# Antibody substitutions against a bacterial transcriptional regulator

An arginine stood out in the binding site on this target, a bacterial transcriptional regulator, because it began a loop that continued with three acidic residues in a row. Neighbouring helices added lysines and small polar side chains. The binder was an antibody Fv, with a heavy chain (HC) and a light chain (LC), each numbered sequentially. All structures and binding effects described here were inferred by computation, not observed in experiments.

Target sequence: MKLKYVRESEVLKALAHPVRLQMVEIITSLREDECSVSTIQKKLGMPQSTVSQHLQILRNKGIIEGNKRKAAICYRVKDRYAKEILRMLTGS

Starting design: VH: QVQLLESGAELARPGASVKLSCKASGYTFTDYSMQWVRQRPGQGLEWIGAIFLRSGRIRYSQKFKGKATLTADTSSSTASMQLSSLASEDSAVYYCARLPSENDYWGQGTSVTVSS VL: DIQMTQSPSSLSASLGGKVTITCKANQDILVSLAWYQHKPGKGPRLLIYYAKLLQSGISSRFSGSGSGRDYSFSISNLEPEDAATYYCLQSYKYPSTFGGGTKLEIK

Predicted starting complex, target first:
Amino acid sequence: MKLKYVRESEVLKALAHPVRLQMVEIITSLREDECSVSTIQKKLGMPQSTVSQHLQILRNKGIIEGNKRKAAICYRVKDRYAKEILRMLTGS
Amino acid sequence: QVQLLESGAELARPGASVKLSCKASGYTFTDYSMQWVRQRPGQGLEWIGAIFLRSGRIRYSQKFKGKATLTADTSSSTASMQLSSLASEDSAVYYCARLPSENDYWGQGTSVTVSS
Amino acid sequence: DIQMTQSPSSLSASLGGKVTITCKANQDILVSLAWYQHKPGKGPRLLIYYAKLLQSGISSRFSGSGSGRDYSFSISNLEPEDAATYYCLQSYKYPSTFGGGTKLEIK
Repeated sequence: MKLKYVRESEVLKALAHPVRLQMVEIITSLREDECSVSTIQKKLGMPQSTVSQHLQILRNKGIIEGNKRKAAICYRVKDRYAKEILRMLTGS
Repeated sequence: QVQLLESGAELARPGASVKLSCKASGYTFTDYSMQWVRQRPGQGLEWIGAIFLRSGRIRYSQKFKGKATLTADTSSSTASMQLSSLASEDSAVYYCARLPSENDYWGQGTSVTVSS
Repeated sequence: DIQMTQSPSSLSASLGGKVTITCKANQDILVSLAWYQHKPGKGPRLLIYYAKLLQSGISSRFSGSGSGRDYSFSISNLEPEDAATYYCLQSYKYPSTFGGGTKLEIK
């Protein structure tokens, strides 16, 4: 039989980290004129290198997407399962 | 270097309209929102609305829907707010502001006085 | 809309003292909170952003803390120029909302 939860499993593994869950929540809350890397770094109080490593994991799994704007990359959450997981966590 | 220069004081009669302007300089106008805040005499600060210059999207506080109309002209880097159907409670100082938080800038304020 | 309940509405304190002002949101705002000082005849002045970060050029006598729904702002070693009205502002969701303000008098 064919496994039916392959994508969902990859999303769950990428989100199975407290920093990455918090980052996805922050990215989801970003206003149109906010740039995500600086905002994430400042809200979390973490070094830029740490934030960049976790952002790369989320981007490589297609959970977030980046658009170049000014001298920065601004991220948005694109994966629907990640959005639903965050909605469940914040709504419950 | 960043400046927000607001238009001059306004005196208006009840029922009139006024248009306040905010000319931005020293930054790329379309990269940020322009937000509007007022303070009535003896009262606290009230957020009125924001215009997002890249998308053209506009957000209003519920209290100011139908009262305030936000526009912008990207060619002149000027944001404007029209206040309609003026009443005495609209007498206030009105600020334009570039917010996001860490690099916020405020205009000097425009006084609007509505008197019969 | 997000409601910000700011306490107290007024406060009197002595030079060299410390005061604490609070803002409570009716929902989680993910530290999207700023603290402003406002004096008559001047525009608002940003002191603290993202709940706890000190704005450039602002004295470290000003501090902020909090997360979720509950936020605090403190001024230590009070000076005469600290007499002003202080506001919190949430920028988590539109419409942005101010707290009701706290008028600080130095006696």

Initially, the HC mainly met target E32, D33, K42 and K70, while the LC lay against target E25, S29, R31, T39, K42 and K43. Each variant was made from the current lead and compared with it.

## LC L30D

LC L30, in CDR-L1, packed against the helical target residue E25. Substituting aspartate was predicted to diminish binding sharply, and no reliable pose emerged. The likely cause was repulsion, since the substitution put another negative charge near target E25, which already had LC D28 close by.

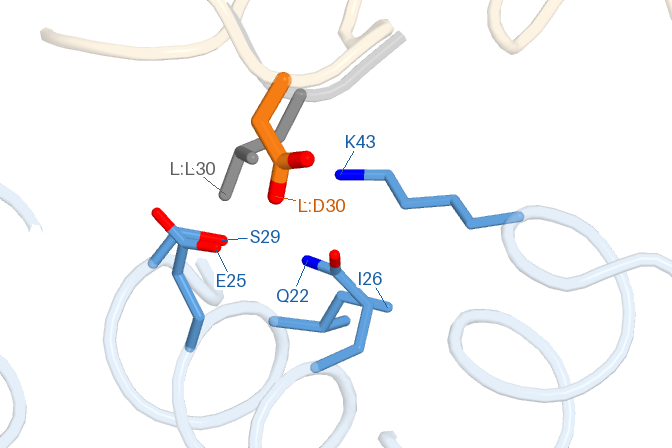
LC L30D overlaid on the earlier pose near target E25, I26 and K43, with the old side chain gray, the new one orange and target residues blue. Here and below, any dashes link polar atoms that lie close in one sampled model; the text goes by what most predictions agree on, which may be fewer bonds.

## LC Y94D

In CDR-L3, LC Y94 hydrogen-bonded to target R31 and rested against it. Aspartate here was predicted to boost binding, and the variant became the current lead. LC D94 formed a salt bridge with the arginine, suggesting that an opposite charge suited this spot. Another salt bridge appeared between HC D31 and target K70.

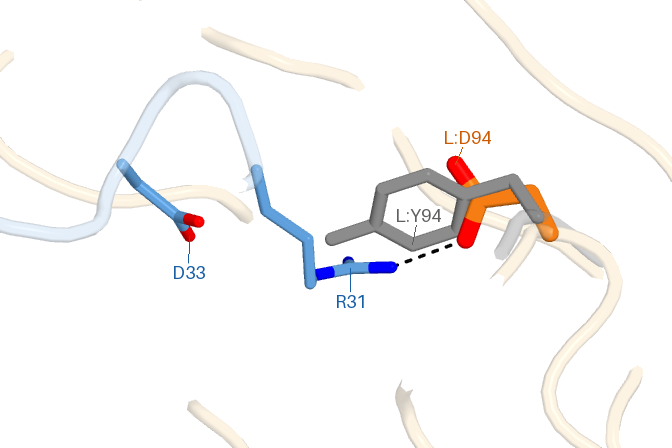
LC Y94D with target R31 and D33.

## LC Y50F

LC Y50, in CDR-L2, lay against target T39, K42 and K43. Removing its hydroxyl was predicted to diminish binding greatly. Phenylalanine touched the same residues, although the pose shifted, so the local contacts did not explain the drop.

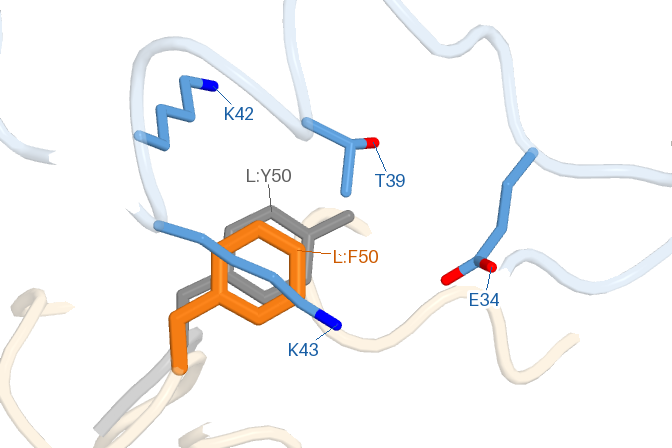
LC Y50F with target E34, T39, K42 and K43.

## HC P100L, LC L30V and LC Y50F

HC P100, in CDR-H3, had no stable target contact, LC L30 touched target E25, and LC Y50 covered target T39, K42 and K43. Together, these substitutions were predicted to diminish binding. HC L100 reached target D33 and E34, while LC V30 and F50 kept their predecessors' partners. The loss was milder than with LC Y50F alone, but the effects of the two added substitutions could not be separated.

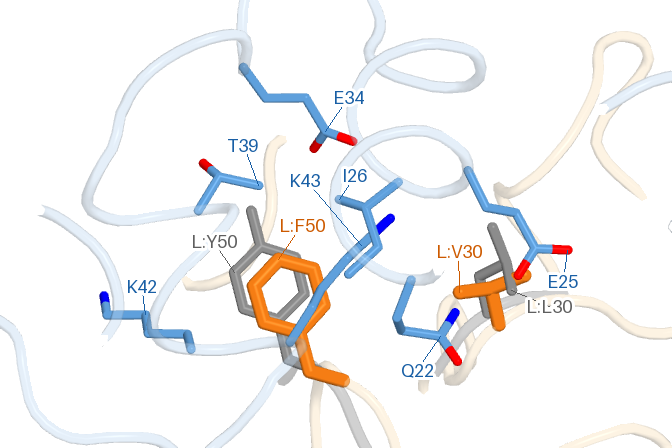
LC Y50F and L30V with target E25, T39, K42 and K43.

## LC Y49M, Y50L and Y92F

The framework residue LC Y49 grazed target K42, LC Y50 packed against target T39, K42 and K43, and LC Y92 in CDR-L3 leaned on target S29. Replacing all three tyrosines was predicted to diminish binding severely. The complex could not be placed with confidence. Losing the rings beside the target lysines may have mattered, though no single substitution could be blamed.

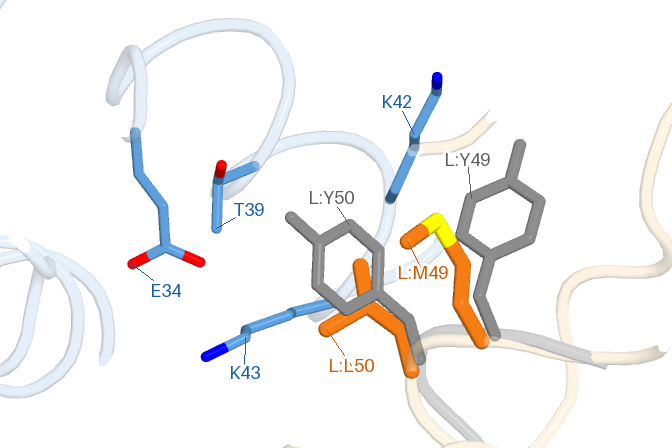
LC Y50L and Y49M overlaid on the earlier pose, with target E34, T39, K42 and K43.

## LC P95L

LC P95, in CDR-L3, made no consistent contact with the target. Leucine was predicted to boost binding, so this variant took over as the current lead, with LC Y94D retained.

The leucine made no consistent contact either. However, LC K93 now packed on target S29 and formed a backbone-to-backbone hydrogen bond with it, and HC L99 gained a backbone hydrogen bond to target R31. The salt bridge from LC D94 to that arginine disappeared. Removing the proline probably let the loop settle differently.

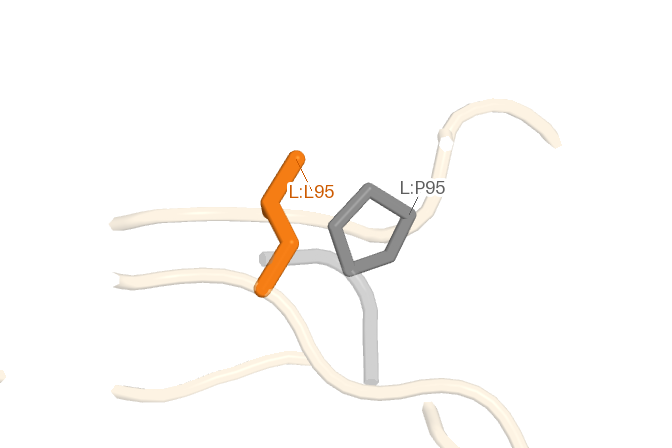
LC P95L, with no target residue near enough to be drawn.

## HC Y32R

HC Y32, in CDR-H1, only brushed target D33. With arginine in its place, predicted binding stayed about the same, and the lead was kept. HC R32 formed a salt bridge with target D33, and a backbone hydrogen bond to target R31 passed from HC L99 to LC K93. The new ion pair may have barely repaid the cost of shedding water.

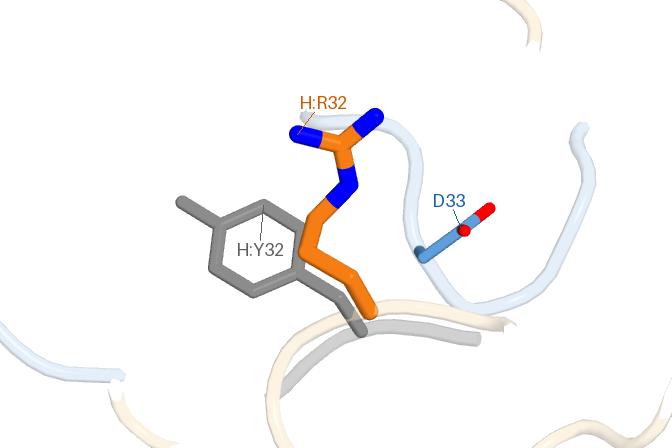
HC Y32R with target D33.

## HC F52R

The ring of HC F52, in CDR-H2, rested on target E32. An arginine was predicted to diminish binding. It packed on the glutamate without forming a salt bridge, and hydrogen bonds were lost from HC S55 to target E32, HC L99 to target R31, and LC Y50 to target T39. The rigid ring probably supported this region better than a flexible cation near HC R54 and R57.

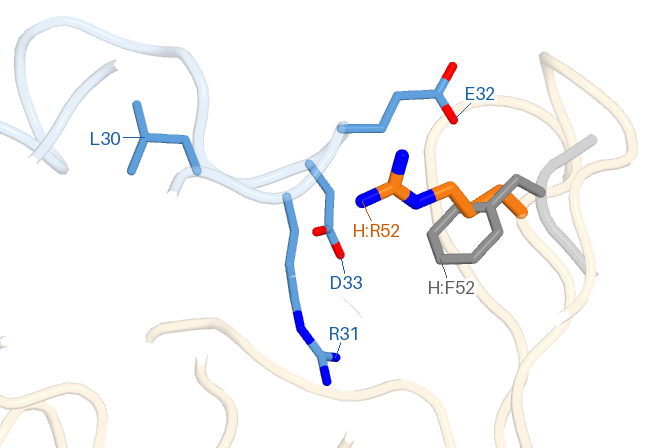
HC F52R with target L30, R31, E32 and D33.

## HC E102Q

HC E102, in CDR-H3, packed against target K42 and formed a salt bridge with it. The neutral glutamine was predicted to leave binding essentially unchanged and was not adopted. It scarcely reached the lysine, and LC Y50 lost its hydrogen bond to target T39. The salt bridge apparently contributed little overall.

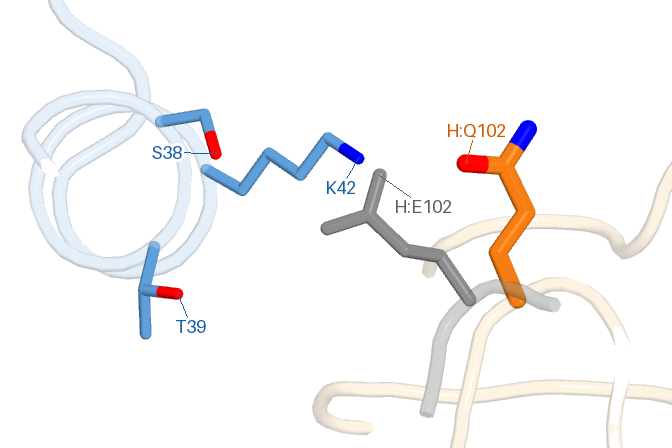
HC E102Q with target S38, T39 and K42.

## HC S33N

HC S33, in CDR-H1, hydrogen-bonded to target D33 through both backbone and side chain. Asparagine made little difference to predicted binding, so serine stayed. HC N33 packed on the aspartate and still hydrogen-bonded to it, which may explain the tolerance. Elsewhere, the salt bridge from HC R57 to target E32 and the hydrogen bond from LC Y50 to target T39 were lost.

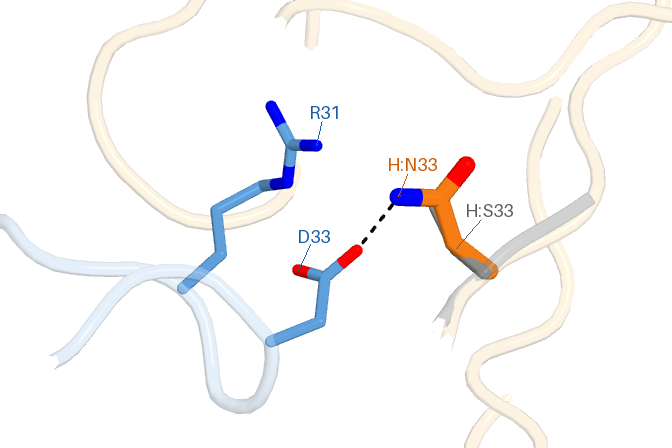
HC S33N with target R31 and D33.

## HC Y32D

This substitution put an acid where HC Y32 lightly touched target D33. Binding was predicted to hold roughly steady, and the lead stood. Although HC D32 brought like charges together, neither charge had mattered much at this position, suggesting that it was peripheral.

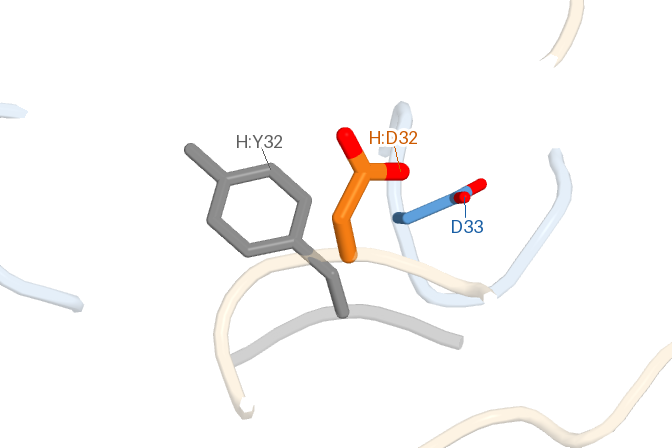
HC Y32D with target D33.

## LC D94G

In the current lead, LC D94 had only faint contact with target R31 and E32. Trimming it to glycine was predicted to diminish binding. Only a slight touch on target R31 remained. So small a change in contacts explained little, but glycine may have loosened the loop or removed a longer-range attraction to the arginine.

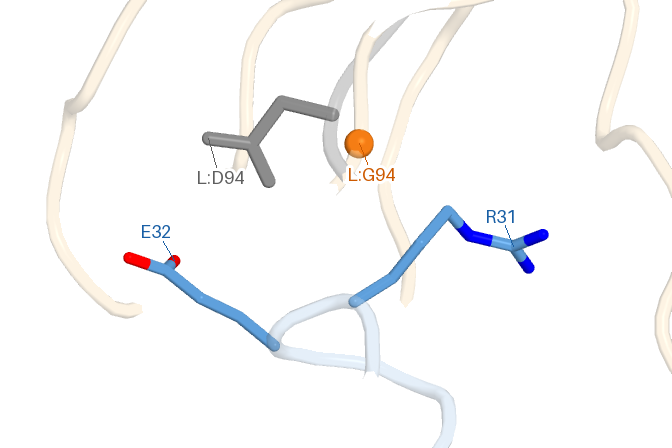
LC D94G with target R31 and E32.

## HC L99F

HC L99, in CDR-H3, made a backbone hydrogen bond to target R31. Phenylalanine was predicted to have no appreciable effect on binding and was not carried forward. HC F99 merely grazed the arginine, so the hydrogen bond seemed dispensable.

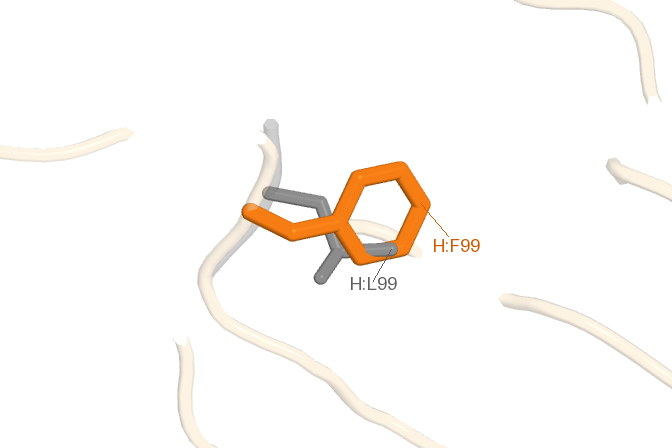
HC L99F, with no target residue within drawing distance.

## LC Y50K

LC Y50 now hydrogen-bonded to target E34 and T39, besides packing on target T39, K42 and K43. For lysine, the prediction was greatly diminished binding. LC K50 still touched target T39 and K43 but lost the hydrogen bonds and the contact with target K42. Elsewhere, LC K93 reached target T28, and LC D94 hydrogen-bonded to the backbone of target E32. A positive charge in place of a ring probably sat poorly beside the target lysines.

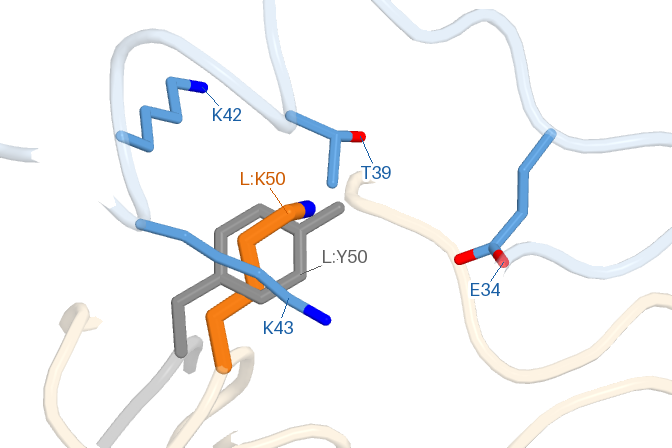
LC Y50K with target E34, T39, K42 and K43.

## HC T28V

HC T28, in CDR-H1, just reached target K70. Predicted binding was much the same with valine, and the lead did not change. HC V28 had no lasting target contact, consistent with a position at the rim of the interface.

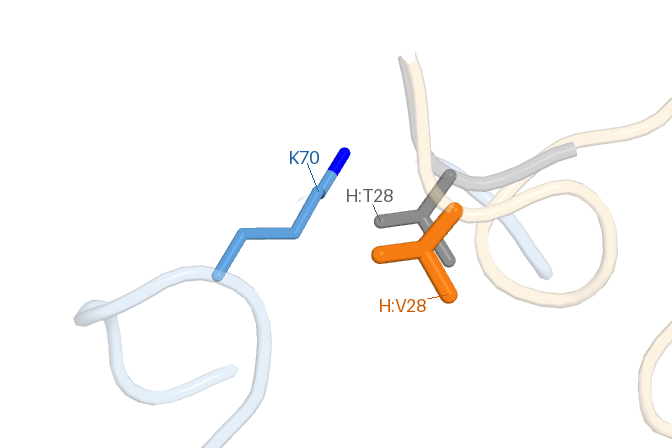
HC T28V with target K70.

## HC P100L, LC Y50F and LC L53Y

HC P100 had a backbone hydrogen bond to target R31 in the current lead. LC Y50 hydrogen-bonded to target E34 and T39 and packed on target T39, K42 and K43, while LC L53, also in CDR-L2, touched target K42. The combination was predicted to boost binding and became the current lead.

HC L100 packed on target D33, and LC F50 kept the tyrosine's packing without its hydrogen bonds. LC Y53 lay against target K42 and hydrogen-bonded to its backbone. HC S101 gained hydrogen bonds to target E34, as did HC S33 to target R31. These contacts may have compensated for the missing hydroxyl. LC L53Y could not be credited alone, because the earlier variant with HC P100L and LC Y50F also carried LC L30V and preceded LC P95L.

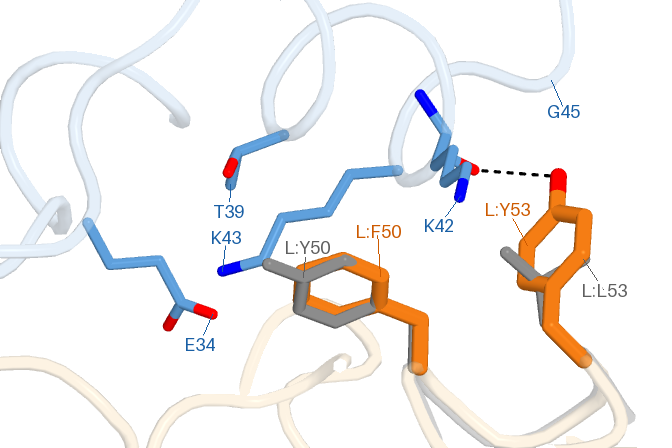
LC Y50F and L53Y with target E34, T39, K42, K43 and G45.

## The best design

The best design carried HC P100L and LC Y50F, L53Y, Y94D and P95L. It was predicted to bind far better than the starting design, with a confidently modelled interface.

Final sequences: VH: QVQLLESGAELARPGASVKLSCKASGYTFTDYSMQWVRQRPGQGLEWIGAIFLRSGRIRYSQKFKGKATLTADTSSSTASMQLSSLASEDSAVYYCARLLSENDYWGQGTSVTVSS VL: DIQMTQSPSSLSASLGGKVTITCKANQDILVSLAWYQHKPGKGPRLLIYFAKYLQSGISSRFSGSGSGRDYSFSISNLEPEDAATYYCLQSYKDLSTFGGGTKLEIK

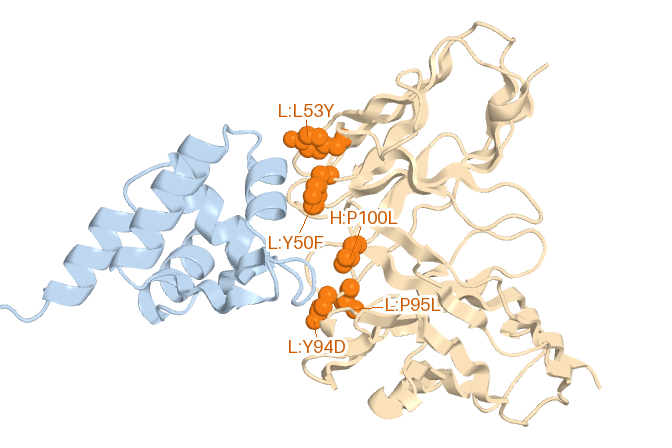
The whole final complex, with the target pale blue, the binder pale orange and side chains that differ from the start as orange spheres.

## What the predictions favored

Against target T39, K42 and K43, the predictions favored an aromatic ring at LC 50. Tyrosine was the safer choice, since phenylalanine came out ahead only alongside HC L100 and LC Y53 in a design already carrying LC L95.

Along the loop from target R31 to E34, they favored a ring at HC 52, with small hydrogen-bonding side chains at HC 33, 55 and 101 in the final model. In CDR-L3, aspartate at LC 94 and leucine at LC 95 were preferred, even though neither ended with a firm target contact. Beside target E25, nonpolar leucine suited LC 30.

The substitutions to avoid were an acid at LC 30, lysine at LC 50, arginine at HC 52, glycine at LC 94, and the joint replacement of the tyrosines at LC 49, 50 and 92. Adding a salt bridge at HC 32 or removing one at HC 102 hardly changed predicted binding, so charge pairing alone was a weak guide to this highly charged site.